Designing a minibinder against Parvarchaeum cytidylate kinase

This site on cytidylate kinase from Parvarchaeum posed a problem of mixed chemistry: nonpolar side chains on a strand and a helix lay beside charged groups that are costly to bury without partners. All structures and binding effects described here were computed and would require testing in the laboratory.

Target sequence: MKVIVSGLTASGKSSVSKALAKEFNLEYFSASSKLREILPKKDFEVWESKKGIEAVKFRIKNPIYDKKLDRIMLSLFNRSFNMILDSWVASWKVTDTNIIKIYIKADEKIRAERVSNRDGITFKQALSFMRIKDKLTAQIYSNIYGIDVKKDFRPFNLVIDSSYLDLKEVIKICSYFILKCKKAKF

Starting binder, 94 residues: GPFDAKIKFDPKTNTFTVERDGKTTTFSLASKRDLDDDVDIYFFAAESEDEDSDAAFIVVFRFKKSGRAAVVVMDENGFFKLQAASVNFKDLLR

Predicted starting complex, target first:
């Protein structure tokens, strides 16, 4: 079983991916974590910060690192039998019809509240950092691949709005959907 | 969602209508399943007249502890491209 979960900052994709990995006994991979391993500048804790935004600007000027990441992620994905990939862009890059693709969305203010609570910063700071980070990150994928990660939902089997659902409720819906997809393929 | 379908619920008839590409499909409650102690699932099936309908089922998740509901449109193969949406299911939550 292979699953890809995509979404913008603080949509819930990481938390949902980890929970589904545990429930379905899948190996969890984070594209963002792997990217931090290959970037030459790693002096930041979170992307939604001054230093994190500088790292995103560096990625725009040096697209080789995002291209390298995507090759590594695709290679891991092709060699794995049971995995879930937490990625901003992999859902558009992988075209195999046997892969379940989930996009998790949430209202910008809800996502900013989640960042504010996660990082212990004000709502206004969280909203400002998140808007800049998401704009620049989306620009990377538009520039390299011509992909609109904010508006093009065509690759996805499920698009779920997490704004007004608890994490457990989102996981329950995704879990039920994955089970229905497995049965339908046989 | 991905197909820009418009979904409406009528609590007087317990039906959904889905508007897509100038076509309207009506879905009636077909069954209920108790998934666990927190979650009920309601299955709505298309009324059979619309052979050209892409959507096979509407599935409603009712979360009893929170009082929330989420609506999911599914085809017969379990593939769909519509987002979940919150709706008021007071008449279904009895």
């Amino acid at each position: 079983m292979k699953v890809i979960v995509s979404g913008l900052t603080a949509s819930g994709k990481s938390s949902v991916s980890k929970a589904l990995a545990k429930e379905f006994n899948l190996e969890y991979f984070s594209a963002s974590s792997k990217l931090r391993e290959i970037l030459p500048k790693k002096d930041f804790e979170v992307w939604e910060s001054k230093k994190g935004i500088e790292a995103v600007k560096f990625r725009i000027k040096n697209p080789i690192y995002d291209k390298k990441l995507d090759r590594i992620m695709l290679s891991l994905f092709n060699r794995s039998f049971n995995m879930i990939l937490d990625s901003w862009v992999a859902s558009w890059k992988v075209t195999d019809t046997n892969i379940i693709k989930i996009y998790i969305k949430a209202d910008e203010k809800i996502r900013a509240e989640r960042v504010s609570n996660r990082d212990g910063i004000t709502f206004k700071q969280a909203l400002s950092f998140m808007r800049i980070k998401d704009k620049l990150t989306a620009q990377i994928y538009s520039n390299i691949y011509g992909i609109d990660v904010k508006k093009d939902f065509r690759p996805f089997n499920l698009v779920i709005d997490s704004s007004y659902l608890d994490l457990k409720e989102v996981i329950k819906i995704c879990s039920y959907f994955i089970l229905k997809c497995k049965k339908a393929k046989f | 969602g991905p197909f820009d379908a418009k979904i409406k619920f009528d609590p007087k008839t317990n039906t959904f209508t889905v508007e897509r590409d100038g076509k309207t499909t009506t879905f009636s409650l077909a069954s209920k399943r108790d998934l666990d102690d927190d979650v009920d699932i309601y299955f709505f099936a298309a009324e059979s007249e619309d052979e050209d309908s892409d959507a096979a089922f509407i599935v409603v998740f009712r979360f009893k502890k929170s009082g929330r509901a989420a609506v999911v449109v599914m085809d017969e193969n379990g593939f769909f491209k519509l987002q979940a949406a919150s709706v008021n299911f007071k008449d279904l939550l009895r």

Initially, binder I41, F43, F61 and F63 covered the target helix around E169, K172, I173 and Y176, while binder F80 lay against L158 and F177. Binder D36 paired with target K172, S66 with E169, and R68 with D166 and E169. Each variant was made from the baseline, the best design up to that point. All substitutions were in the binder.

1. In terms of predicted binding, F61Y with A70G was a step backward from the baseline. Tyrosine kept the contacts with target I173 and Y176, whereas glycine lost alanine's light touch on L165. A hydroxyl in nonpolar surroundings or a more flexible strand could have been responsible.

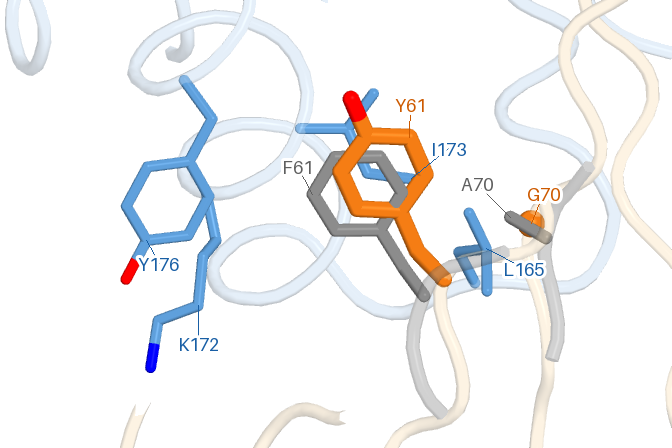
F61Y and A70G near target L165, K172, I173 and Y176, with old side chains gray, new ones orange and target residues blue. Throughout, dashed lines are the polar contacts of just the one model drawn; the text follows the consensus of the predictions, so the two can differ.

2. V72A with L82V likely made a tighter binder, according to the prediction. Position 72 had no lasting target contact before or after. Leucine 82 had only grazed target V159, but valine nestled against L158 and I160 and formed backbone hydrogen bonds with V159 and D161. Valine's preference for strands may have helped the backbones pair, although its effect was not isolated. Both substitutions were carried forward.

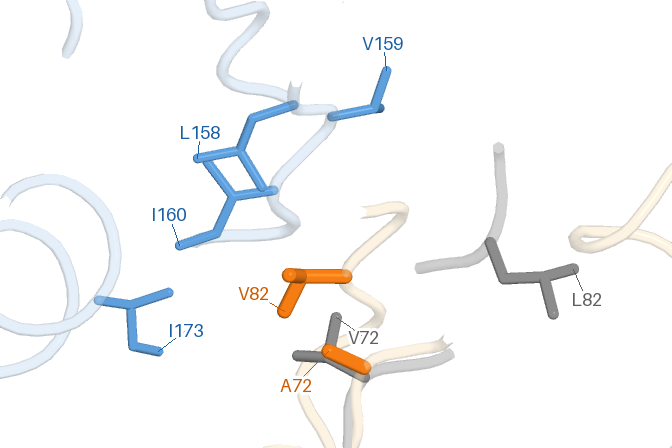
L82V and V72A near target L158, V159, I160 and I173, with the old binder laid onto the new pose.

3. With F61Y and F63W, the binder was expected to bind less readily. Both rings kept their partners on the target helix, but binder S66 lost its hydrogen bond to E169, and R68 its salt bridge to D166. The larger rings may have disturbed these polar neighbors.

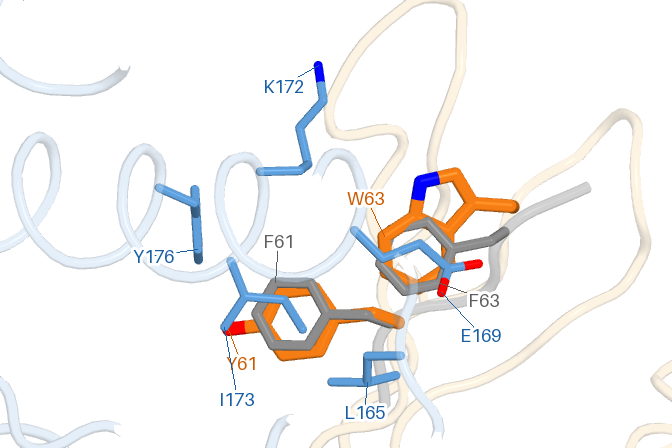
F63W and F61Y beside target L165, E169, K172, I173 and Y176.

4. Together, S66Y and Q83Y lowered predicted affinity. Serine's hydrogen bond to target E169 gave way to glancing contact with D166 and E169, while position 83 still only skimmed the target strand. Neither ring appeared to make up for the lost bond.

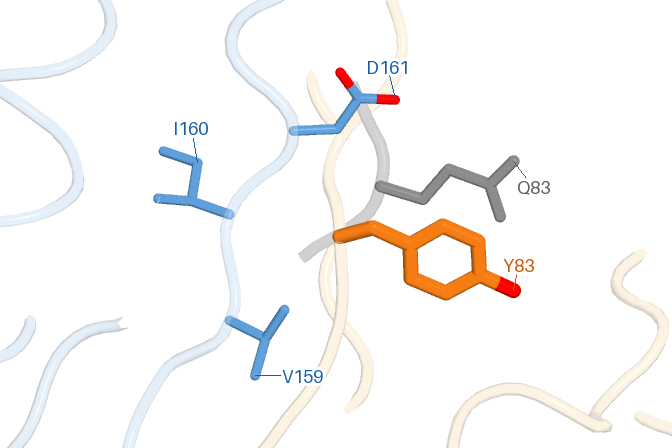
Q83Y beside target V159, I160 and D161.

5. For F80W, computed binding was higher. Tryptophan preserved phenylalanine's backbone hydrogen bonds to target N157 and V159 and its packing against L158 and F177, and it also reached Y176. The broader ring probably bridged the target's strand and helix more fully. W80 joined the baseline.

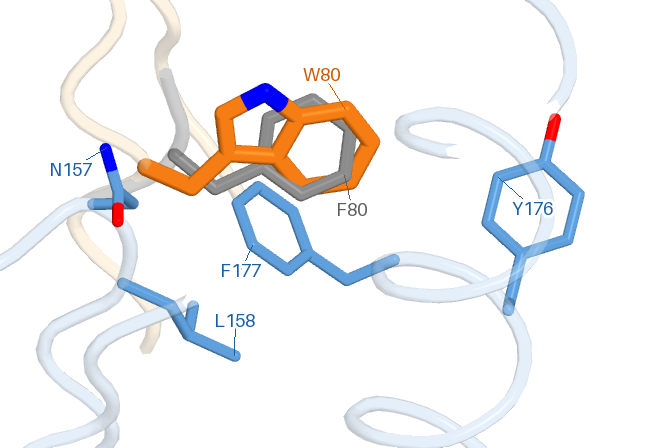
F80W among target N157, L158, Y176 and F177.

6. The F63L change greatly decreased the binder's modelled affinity. Phenylalanine had spanned target E169, K172 and I173, whereas leucine reached only E169. Binder R68 also lost its salt bridges to D166 and E169. Nonpolar character alone seemed insufficient without the ring's size and shape.

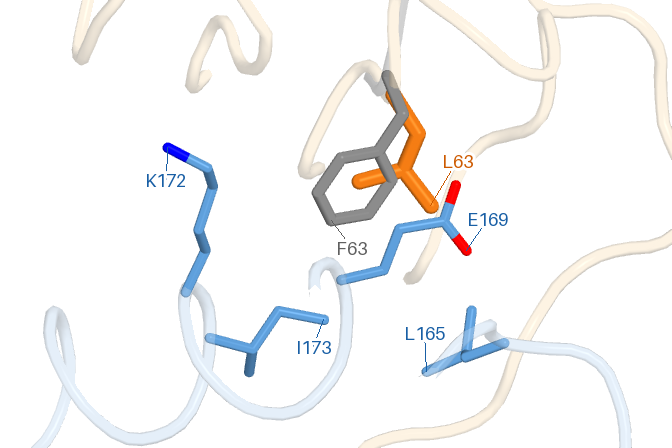
F63L near target L165, E169, K172 and I173.

7. In predicted binding, F43A with F79Y was neither a gain nor a loss. Binder F43 by then only brushed target Y176, so alanine probably had little to forfeit. Tyrosine 79 stayed against target N157 but no longer packed against F156. The baseline was retained.

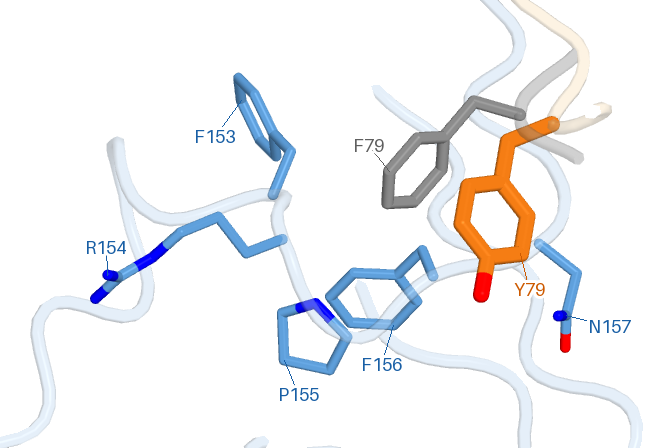
F79Y beside the target segment from F153 to N157.

8. F61M with G78Q was predicted to make a looser binder. Methionine still met target I173 and Y176, while glutamine lost glycine's faint contact with N157. Backbone hydrogen bonds from binder W80 to V159 and from V82 to D161 disappeared, suggesting poorer strand pairing that could not be assigned to either substitution.

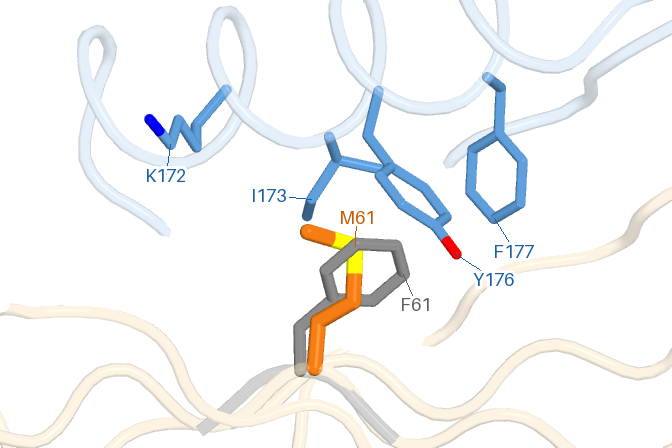
F61M against target K172, I173, Y176 and F177.

9. Carrying K81Q and S86P, the binder was expected to bind more readily. Glutamine, like lysine, only grazed target V159, and position 86 remained without a regular partner. Elsewhere, binder P2 gained packing against F153, while A84 lost it against Y164 and L165. These contacts did not clearly explain the gain, though proline may have stiffened its loop. Both substitutions entered the baseline.

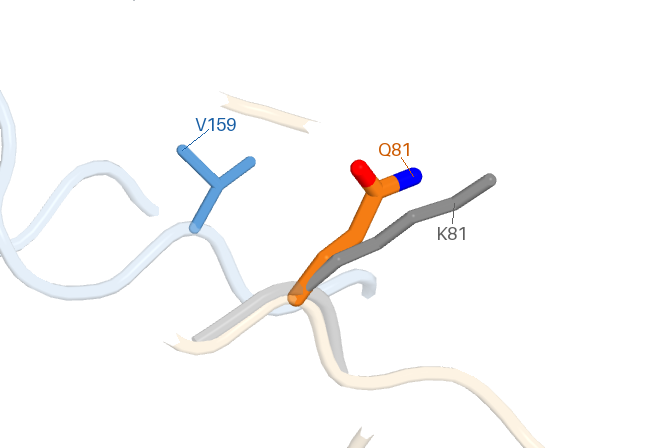
K81Q beside target V159.

10. The effect of S66H was to lower computed affinity. Histidine only brushed target D166 and E169, forfeiting serine's hydrogen bond to E169. As with tyrosine earlier, a ring seemed a poor replacement for a short hydroxyl side chain in this loop.

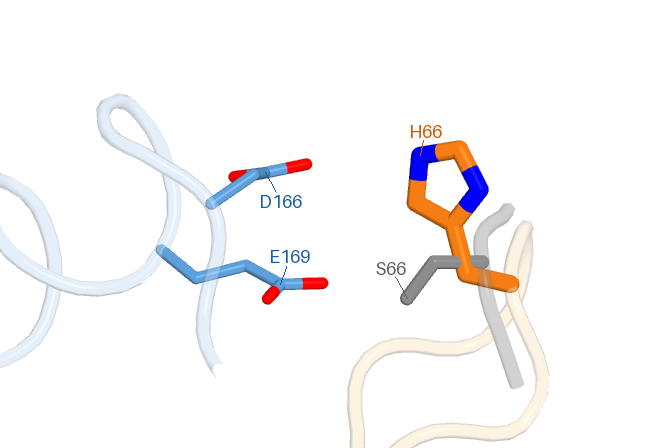
S66H near target D166 and E169.

11. For V82S, predicted binding was lower. Serine gave up valine's packing against target L158, I160 and I173 and the backbone hydrogen bond to D161, keeping the bond to V159. A small polar side chain presumably left this nonpolar patch poorly filled.

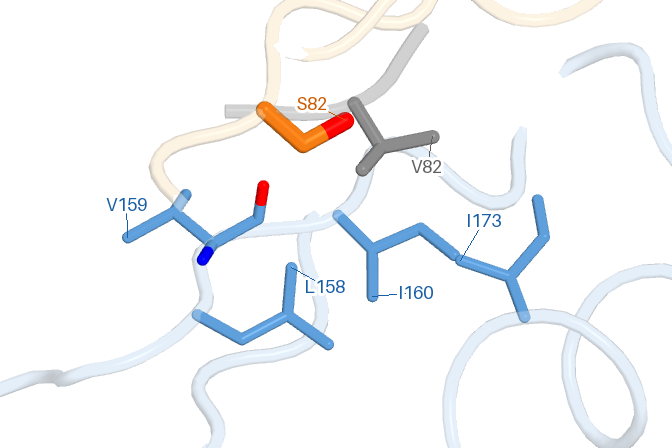
V82S among target L158, V159, I160 and I173.

12. Within the binder, G78N and F79E decreased modelled affinity. Position 78 stayed in marginal contact with target N157 and F177. Phenylalanine 79 had rested against target F156 and N157, which glutamate scarcely reached, so lost ring packing was a plausible cause.

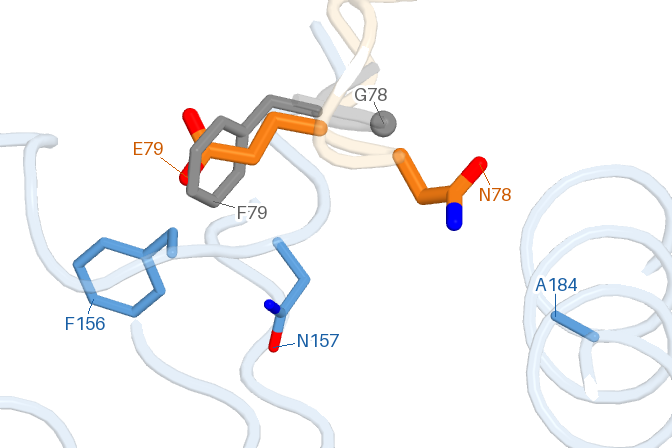
F79E and G78N with target F156, N157 and A184.

13. The reversion W80F was a step backward in predicted binding. The backbone hydrogen bonds to target N157 and V159 survived, and phenylalanine contacted L158, F177 and K180, but it no longer packed against Y176. This supported the inference that tryptophan's advantage lay in reaching that tyrosine.

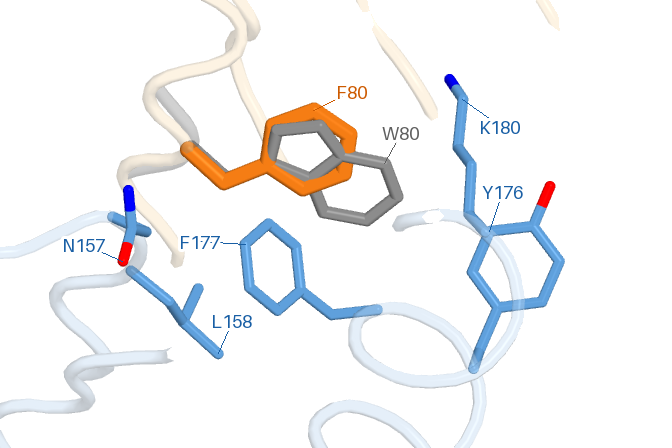
W80F among target N157, L158, Y176, F177 and K180.

14. F63W with R68Y was computed to make a far looser binder. Tryptophan retained the contacts with target E169, K172 and I173, but tyrosine offered nothing in place of arginine's salt bridges to D166 and E169. Binder S66 also lost its hydrogen bond. Leaving this acidic patch without partners probably contributed, although neither substitution was tested alone.

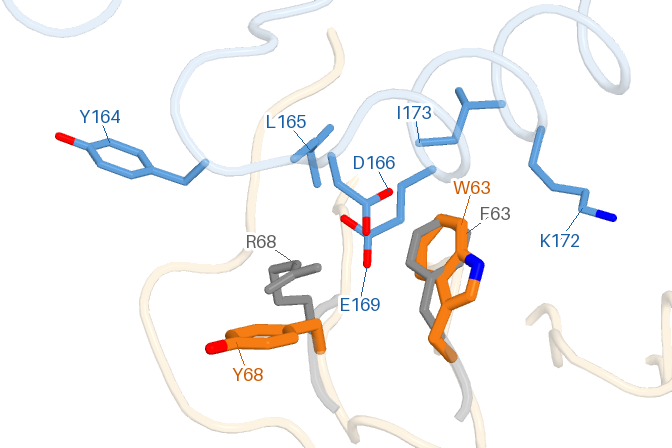
F63W and R68Y near target Y164, L165, D166, E169, K172 and I173.

15. With F63D and F79E, the binder was predicted to bind much less readily. Aspartate lost the ring's hold on the target helix, and glutamate kept target N157 but not F156. Binder S66 again parted from E169. Besides removing packing, aspartate may have been repelled by the nearby target acids.

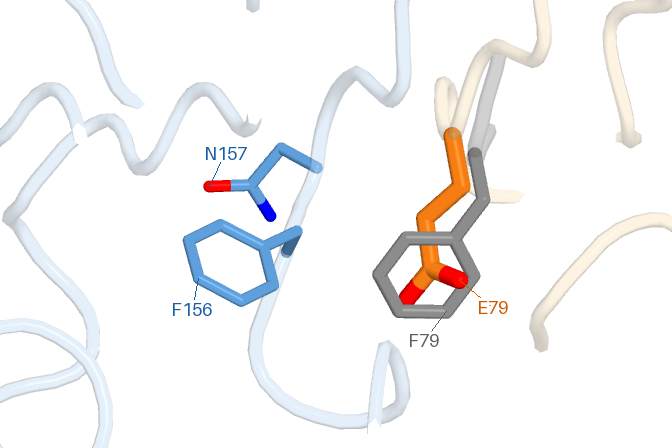
F79E beside target F156 and N157.

16. Together, I41A and F63K sharply lowered expected affinity. Alanine lost isoleucine's contact with target Y176. Lysine formed salt bridges to D166 and E169 but abandoned the packing against K172 and I173, and binder S66 lost its hydrogen bond. The new charge pairs apparently could not repay these losses.

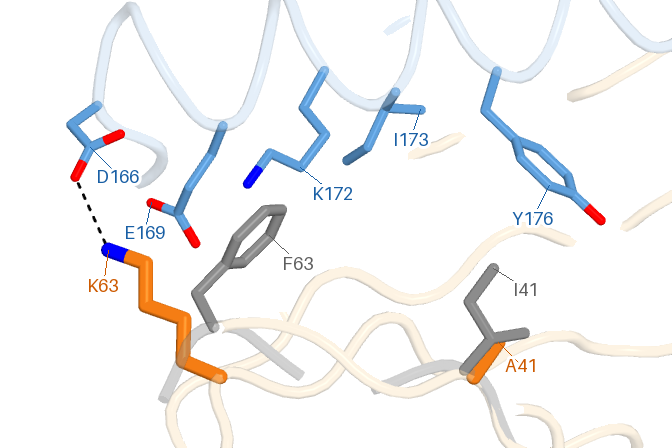
F63K and I41A with target D166, E169, K172, I173 and Y176.

The best design was variant 9, which carried V72A, F80W, K81Q, L82V and S86P. It was predicted to bind far better than the starting design, and its interface was modelled with confidence.

Final sequence: GPFDAKIKFDPKTNTFTVERDGKTTTFSLASKRDLDDDVDIYFFAAESEDEDSDAAFIVVFRFKKSGRAAVAVMDENGFWQVQAAPVNFKDLLR

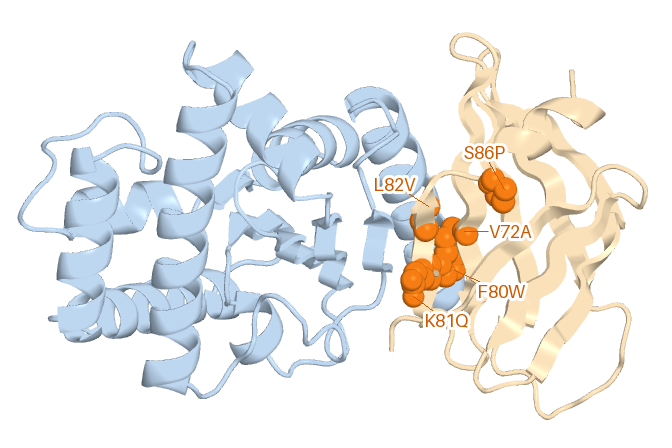
The final complex, with the target pale blue, the binder pale orange and side chains that differ from the start as orange spheres.

The predictions favored a binder strand paired with the backbone of target N157, V159 and D161. On that strand they preferred tryptophan at 80, reaching target Y176 and F177, and a compact nonpolar valine at 82, against L158, I160 and I173. An aromatic ring appeared to suit binder position 79. Over the target helix, the best designs kept phenylalanine at 61 and 63, with a small hydrogen bond donor at 66 and arginine at 68 facing the acidic patch. The predictions argued against rings at 66, serine at 82 and, above all, loss of the ring at 63. Glutamate at 79 and tyrosine at 68 also appeared best avoided, though each was tested only alongside another substitution.